# A minibinder against 4-oxalocrotonate tautomerase, one mutation at a time

The starting design was a 93-residue helical minibinder, modelled against bacterial 4-oxalocrotonate tautomerase.

Target sequence: MPLARIDLIEGKSAEYRRTIADVVYDKMIECLGVPEDRFQTISEHKAENFLFDADYLGIHRSENCIFIQLIFLDVATPEQKGAFYEAAVAELEERLQVRPEDVFFNLMTVQPADWSMGLGVATYVRGVPTDRLDPNSIPH

Starting binder sequence: SKEEQIEEARRLLQQIAEDHGLNPIIAYGIYKYVKTAIKKGLASNAAKAIMQILAYNSPKLLADFKQQLEENGGKPTIAAILKFLRKAAASKN

Structure prediction before any mutation:
Amino acid sequence: MPLARIDLIEGKSAEYRRTIADVVYDKMIECLGVPEDRFQTISEHKAENFLFDADYLGIHRSENCIFIQLIFLDVATPEQKGAFYEAAVAELEERLQVRPEDVFFNLMTVQPADWSMGLGVATYVRGVPTDRLDPNSIPH
Amino acid sequence: SKEEQIEEARRLLQQIAEDHGLNPIIAYGIYKYVKTAIKKGLASNAAKAIMQILAYNSPKLLADFKQQLEENGGKPTIAAILKFLRKAAASKN
């Protein structure tokens, strides 16, 4: 189960923002082996509310800087995480001309107990009582 | 084929949930990781998810899964995962 948070300065088109989300979604499945569950937010900020170090580590960022945080189970190796960063940046550069310097990632791993998919239950720990489920949403 | 393996995984996990005491939502969660692993060739990722999820849900199934991986030389492959599912589905009948 992945959750993705995408943050950028306002002013880009809906198509631009959706392309970022689609690239992130596709590459996290492809590289990190997370399920095809889709939970993402795209947050636009006024420039004065989006703070970044323009030159941290000698990497020169512009106002097109994008923060991407993924939250998922600890299922990927460091090498697979590296492959995700490279593949996502390459696709963003190809499709949107986003500079590699402007893509900022944080991958946060969590335990199964850290998820509640709804109903106020720890979904991976206790499951969900079957009398509270839609029968069509369970594997047959 | 991959499609046949995905369908087998779905059926086996449904059977484990119905006949062997795994909560249906837990079984569905495991299935989603196995499906991705089949599609993308990421068996080790699914194995890590299975171990973490079963640790909360079934000490017996966790032990059986670990044993299946040991019998496969410690290498999580799609074949090893499916073999575990087949054994788990068949374990009482």

The binder rested mainly on its second and third helices. Along helix 2, Ile25 and Ile26 met the target's C-terminal region, Tyr33 reached the target's Met1, Pro35 and Leu73, and Lys32 and Lys39 formed salt bridges with target Asp37 and Glu36, respectively. From helix 3, Asn45, Gln52 and Asn57 hydrogen-bonded to the target backbone. Helix 1 touched the target's tail through Gln14.

However plausible, the structures and binding effects described here were all computed, not measured. Each mutant was compared with its parent, the best design up to that point.

## 1. Arg10Val

Arg10Val, in binder helix 1, ranked level with the parent and was not kept. Arginine had only grazed target Pro139 and His140, and valine still brushed His140. So marginal a contact apparently needed neither length nor charge.

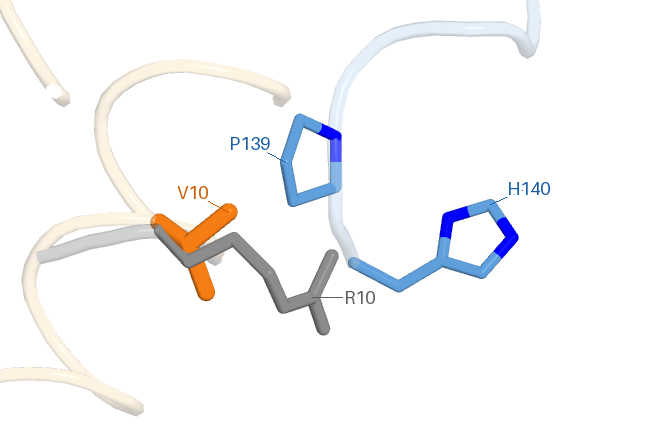
Arg10Val beside target Pro139 and His140, with the old side chain in gray, the new one in orange and target residues in blue. Throughout, dashed lines are the polar contacts of just the one model drawn; the discussion ignores those that don't recur across predictions.

## 2. Ile26Lys

In helix 2, Ile26Lys was predicted to be harmless, leaving the parent unchanged. Isoleucine had lain against target Tyr124 and Gly127, whereas lysine kept only Tyr124, perhaps using its hydrocarbon stem as a substitute. Binder Asn57 switched its backbone hydrogen bond from target Tyr124 to Val125, and binder Arg10 settled against target His140.

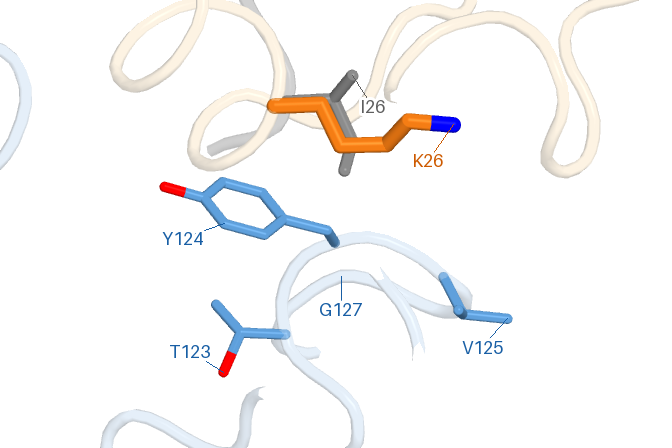
Ile26Lys with target Thr123, Tyr124, Val125 and Gly127.

## 3. Lys35Ser

The helix 2 mutation Lys35Ser ranked lower and was dropped. Lysine had made only glancing contact with target Glu36, serine had no lasting partner, and binder Pro24 lost contact with target Thr130. These small changes did not clearly explain the result. Serine's weaker helix preference, or the loss of positive charge near an acidic loop, may have mattered.

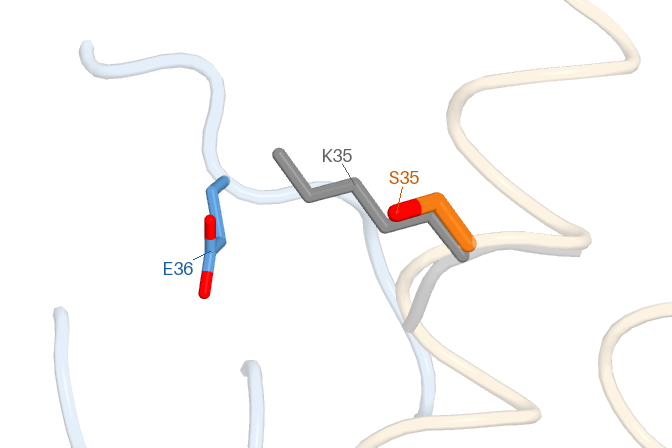
Lys35Ser near target Glu36.

## 4. Lys39Asn

One helical turn along, the predicted effect of Lys39Asn was neutral, and the parent stayed. The salt bridge to target Glu36 disappeared, and asparagine made no steady contact in its place. Salt bridges exposed to water often contribute little net energy, which may have been the case here.

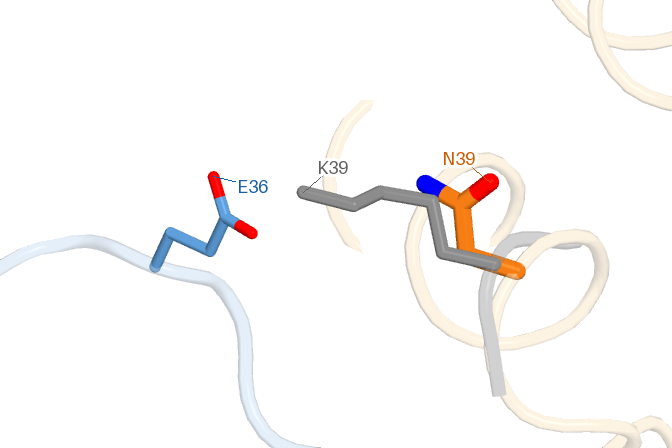
Lys39Asn with target Glu36.

## 5. Tyr56His

Tyr56His, in helix 3, matched the parent in silico without replacing it. Tyrosine had covered target Pro112, Ala113 and Val125. Histidine gave up Ala113 but kept the others, while binder Arg10 gained contact with target His140. A smaller ring seemed adequate for this nonpolar patch.

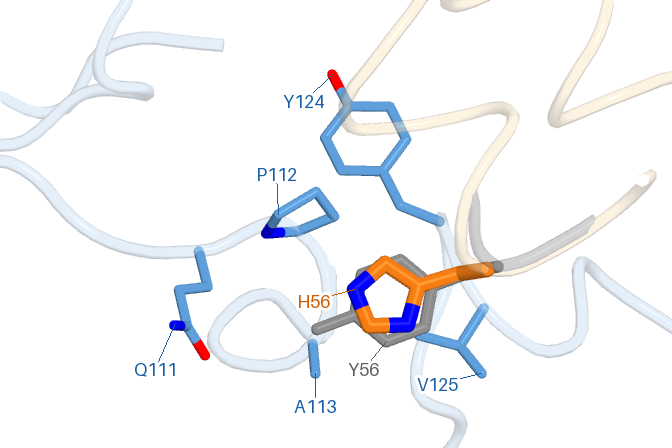
Tyr56His with target Pro112, Ala113, Val125 and their neighbours.

## 6. Lys40Tyr

Lys40Tyr, in helix 2, was predicted to improve binding, and this mutant became the parent. Both side chains leaned on Ile29 and Glu30 in a target helix, so the identity of the partners did not explain the gain. A plausible inference was that a broad, rigid ring covered the isoleucine and the glutamate's stem better than a flexible lysine, with less freedom of motion to lose.

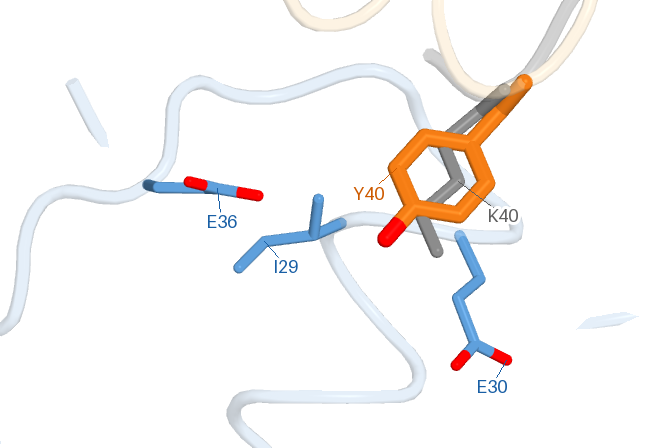
Lys40Tyr with target Ile29, Glu30 and Glu36.

## 7. Ala49Val

Made in helix 3 of the new parent, Ala49Val underperformed in silico and was discarded. Valine pressed against target Val75, which alanine had scarcely reached, and binder Tyr33 gained contact with target Val34. However, binder Tyr33 and Ile53 both lost target Leu73, and binder Asn45 lost target Gly33. The branched side chain probably acted as a wedge, gaining local contact at the expense of the surrounding fit.

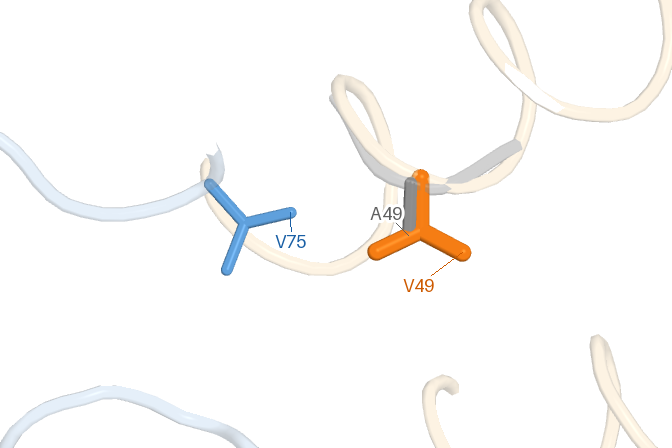
Ala49Val facing target Val75.

## 8. Lys39Arg

Lys39Arg left the ranking essentially unchanged and was not adopted. Arginine formed the same salt bridge from helix 2 to target Glu36 as lysine had. Together with the asparagine mutant, this suggested that little depended on either the form or the presence of that charge pair.

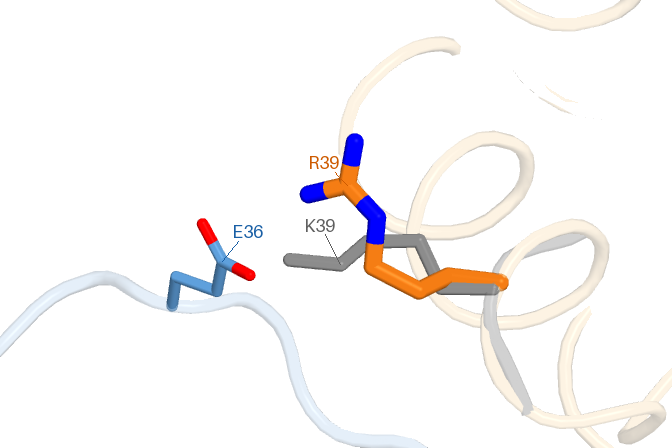
Lys39Arg beside target Glu36.

## 9. Arg10Lys

Back in helix 1, Arg10Lys was predicted to be harmless but no advance, so arginine remained. In this parent it rested on target His140, which lysine only skimmed. Elsewhere, binder Thr36 gained packing against target Val34. As with valine, the position appeared tolerant.

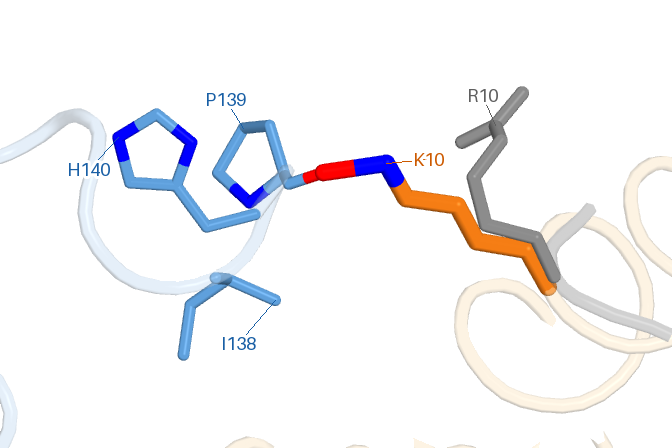
Arg10Lys with target Ile138, Pro139 and His140.

## 10. Gln14Arg

Gln14Arg, also in helix 1, ranked alongside the parent and was set aside. Although glutamine had contacted the target's tail in the starting design, it had no stable partner in the current parent. Arginine just reached target His140, apparently too lightly to matter.

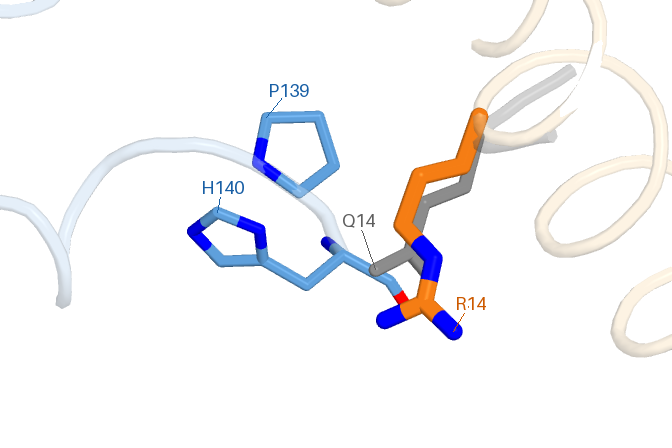
Gln14Arg near target Pro139 and His140.

## 11. Leu42Lys

Leu42Lys, in the loop between binder helices 2 and 3, had a neutral predicted effect and was not retained. Leucine had sat loosely by target Ile29, Glu30, Gly33 and Gln80, while lysine lay against target Cys31 and Gly33. Binder Tyr40 gained a hydrogen bond to target Glu36, but binder Thr36 lost its bond to the target Val34 backbone, and binder Asn45 stopped packing against target Val75. The gains and losses may have cancelled.

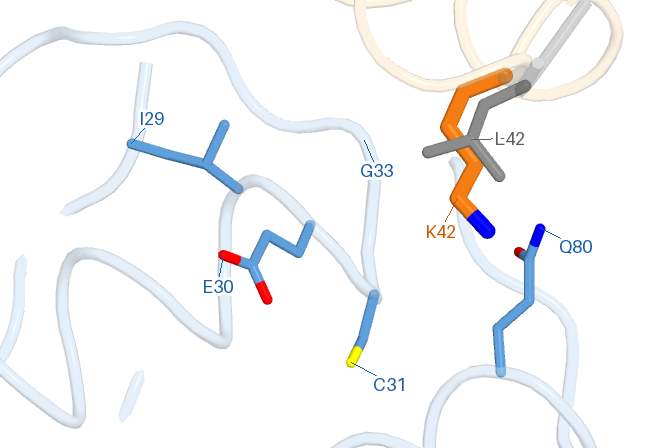
Leu42Lys with target Ile29, Glu30, Cys31, Gly33 and Gln80.

## 12. Leu42Asp

At the same loop position, Leu42Asp was predicted to be harmful and was rejected. Aspartate exchanged leucine's light contacts for a hydrogen bond to target Gln80. Binder Thr36 and Asn45 suffered the same losses as in the lysine mutant, so those alone could not account for the difference. Aspartate lacked lysine's compensating contacts, and its negative charge may have been unwelcome near target Glu30.

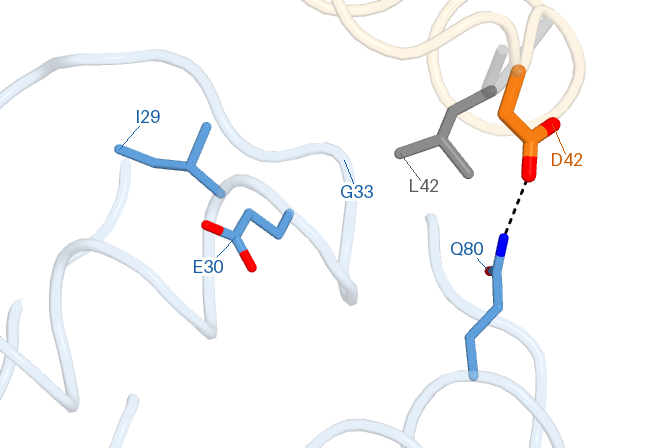
Leu42Asp with target Ile29, Glu30, Gly33 and Gln80.

## 13. Asn45His

Asn45His, in helix 3, ranked far lower than the parent and went no further. Asparagine had hydrogen-bonded to target Gln80 and to the backbones of target Leu32 and Val75, bridging separate stretches of the chain. Histidine kept a bond to Gln80 and touched more of the target, including Ala76, but traded the original backbone bonds for one to target Cys31.

The disturbance spread: binder Ile26 lost target Gly127, binder Ile53 lost target Tyr124, and binder Thr36 lost its bond to target Val34. The ring was probably too bulky to reproduce the small amide's geometry without shifting the interface.

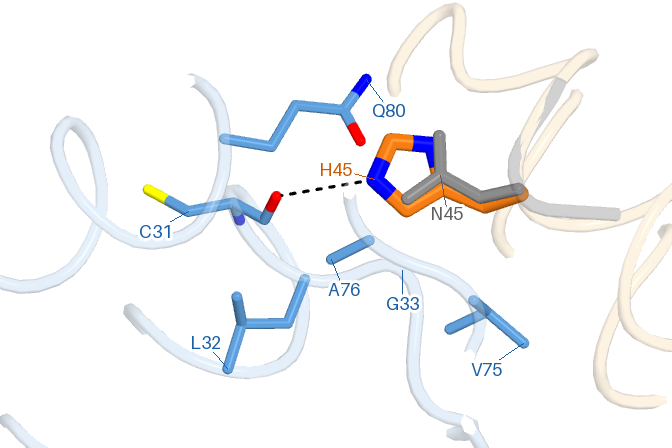
Asn45His among target Cys31, Leu32, Gly33, Val75, Ala76 and Gln80.

## 14. Tyr28Glu

The helix 2 mutant Tyr28Glu performed like the parent in silico, and tyrosine stayed. Glutamate preserved the contact with target Pro139, while binder Lys32 added packing against target Asp37. Aromatic rings often pair well with proline, but one seemed unnecessary here.

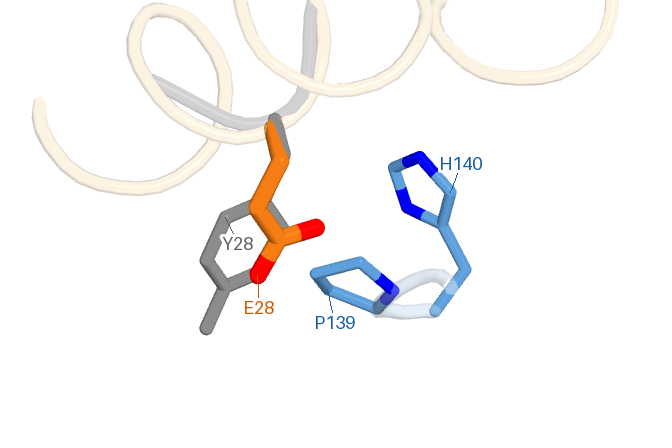
Tyr28Glu with target Pro139 and His140.

## 15. Tyr31Phe

For Tyr31Phe, in binder helix 2, the predicted effect was negligible, and the parent stood. Removing the hydroxyl ended steady contact with target His140. This again suggested that the target's last residue contributed little.

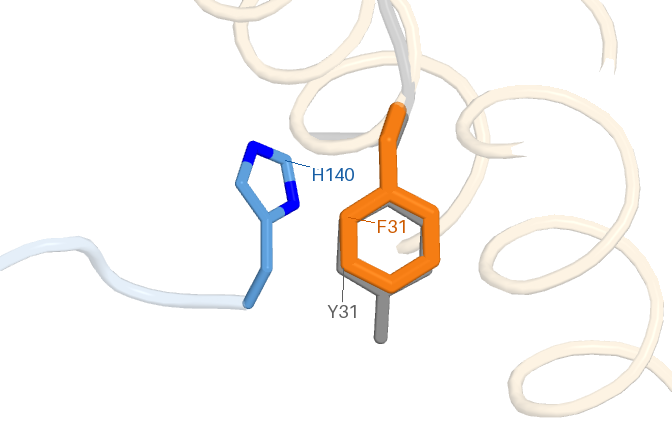
Tyr31Phe near target His140.

## 16. Tyr28Phe

Tyr28Phe was predicted neither to improve nor to impair binding, and was not carried forward. Phenylalanine sat against target Pro139 as tyrosine had. With glutamate also tolerated, this helix 2 position appeared to require neither the hydroxyl nor the ring.

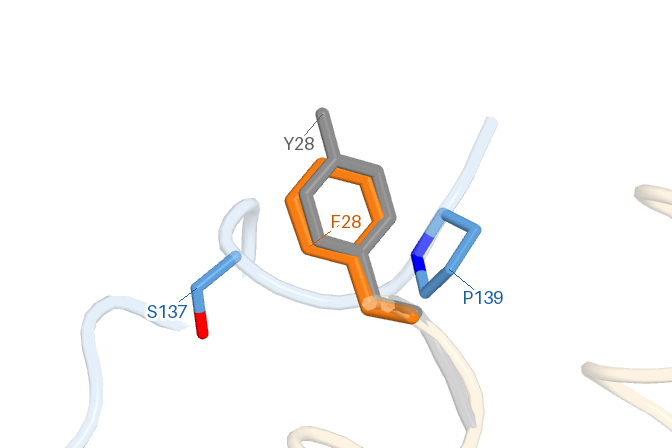
Tyr28Phe with target Ser137 and Pro139.

## 17. Gly29Met

Gly29Met, in helix 2, outperformed the parent in silico and replaced it. Glycine had hardly touched target Tyr124, whereas methionine reached across to both Thr123 and Tyr124 in that target helix. Binder Tyr33 also gained a hydrogen bond to target Tyr124, although binder Asn23 lost contact with target Gly127. The flexible, nonpolar side chain probably filled empty space, and replacing glycine may also have steadied the binder's helix.

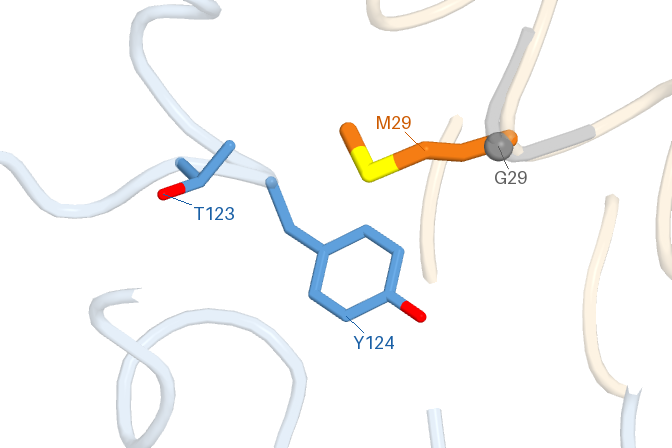
Gly29Met with target Thr123 and Tyr124.

## The final design and what the target wants

The best design carried Lys40Tyr and Gly29Met. It ranked far higher than the starting design, and its interface was predicted with confidence.

Final binder sequence: SKEEQIEEARRLLQQIAEDHGLNPIIAYMIYKYVKTAIKYGLASNAAKAIMQILAYNSPKLLADFKQQLEENGGKPTIAAILKFLRKAAASKN

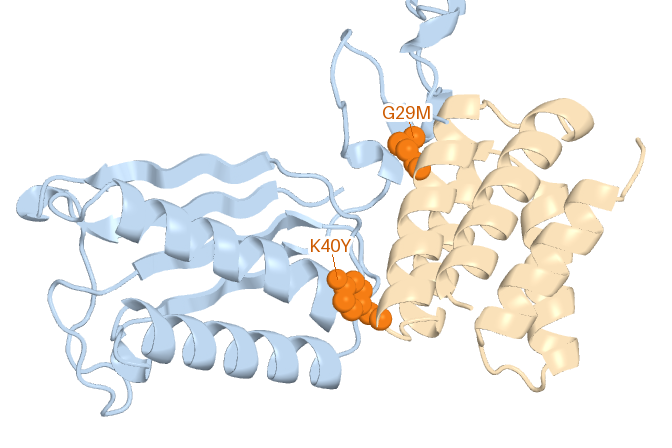
The final complex, with the target in pale blue, the binder in pale orange and the side chains from Gly29Met and Lys40Tyr as orange spheres.

Helices 2 and 3 carried the modelled interface. The predictions favored tyrosine at binder position 40, over target Ile29 and Glu30, and methionine at position 29, against target Thr123 and Tyr124. In helix 3 they favored compact residues: alanine at position 49 and, especially, asparagine at position 45, with its hydrogen bonds to the target backbone.

Other binder residues held their contacts but were never mutated, so their importance remained untested. These included nonpolar Ile25 and Ile53, aromatic Tyr33, Lys32 opposite target Asp37, and the hydrogen-bonding amides Gln52 and Asn57. Binder positions 10, 14, 28 and 31, near the target's tail, tolerated the mutations tried, as did positions 26, 39 and 56.

The predictions argued against histidine at binder position 45, valine at 49, aspartate at 42 and serine in place of Lys35. Overall, they favored adding nonpolar or aromatic surface where there seemed to be room, while preserving the close fit around target Leu32, Leu73 and Val75.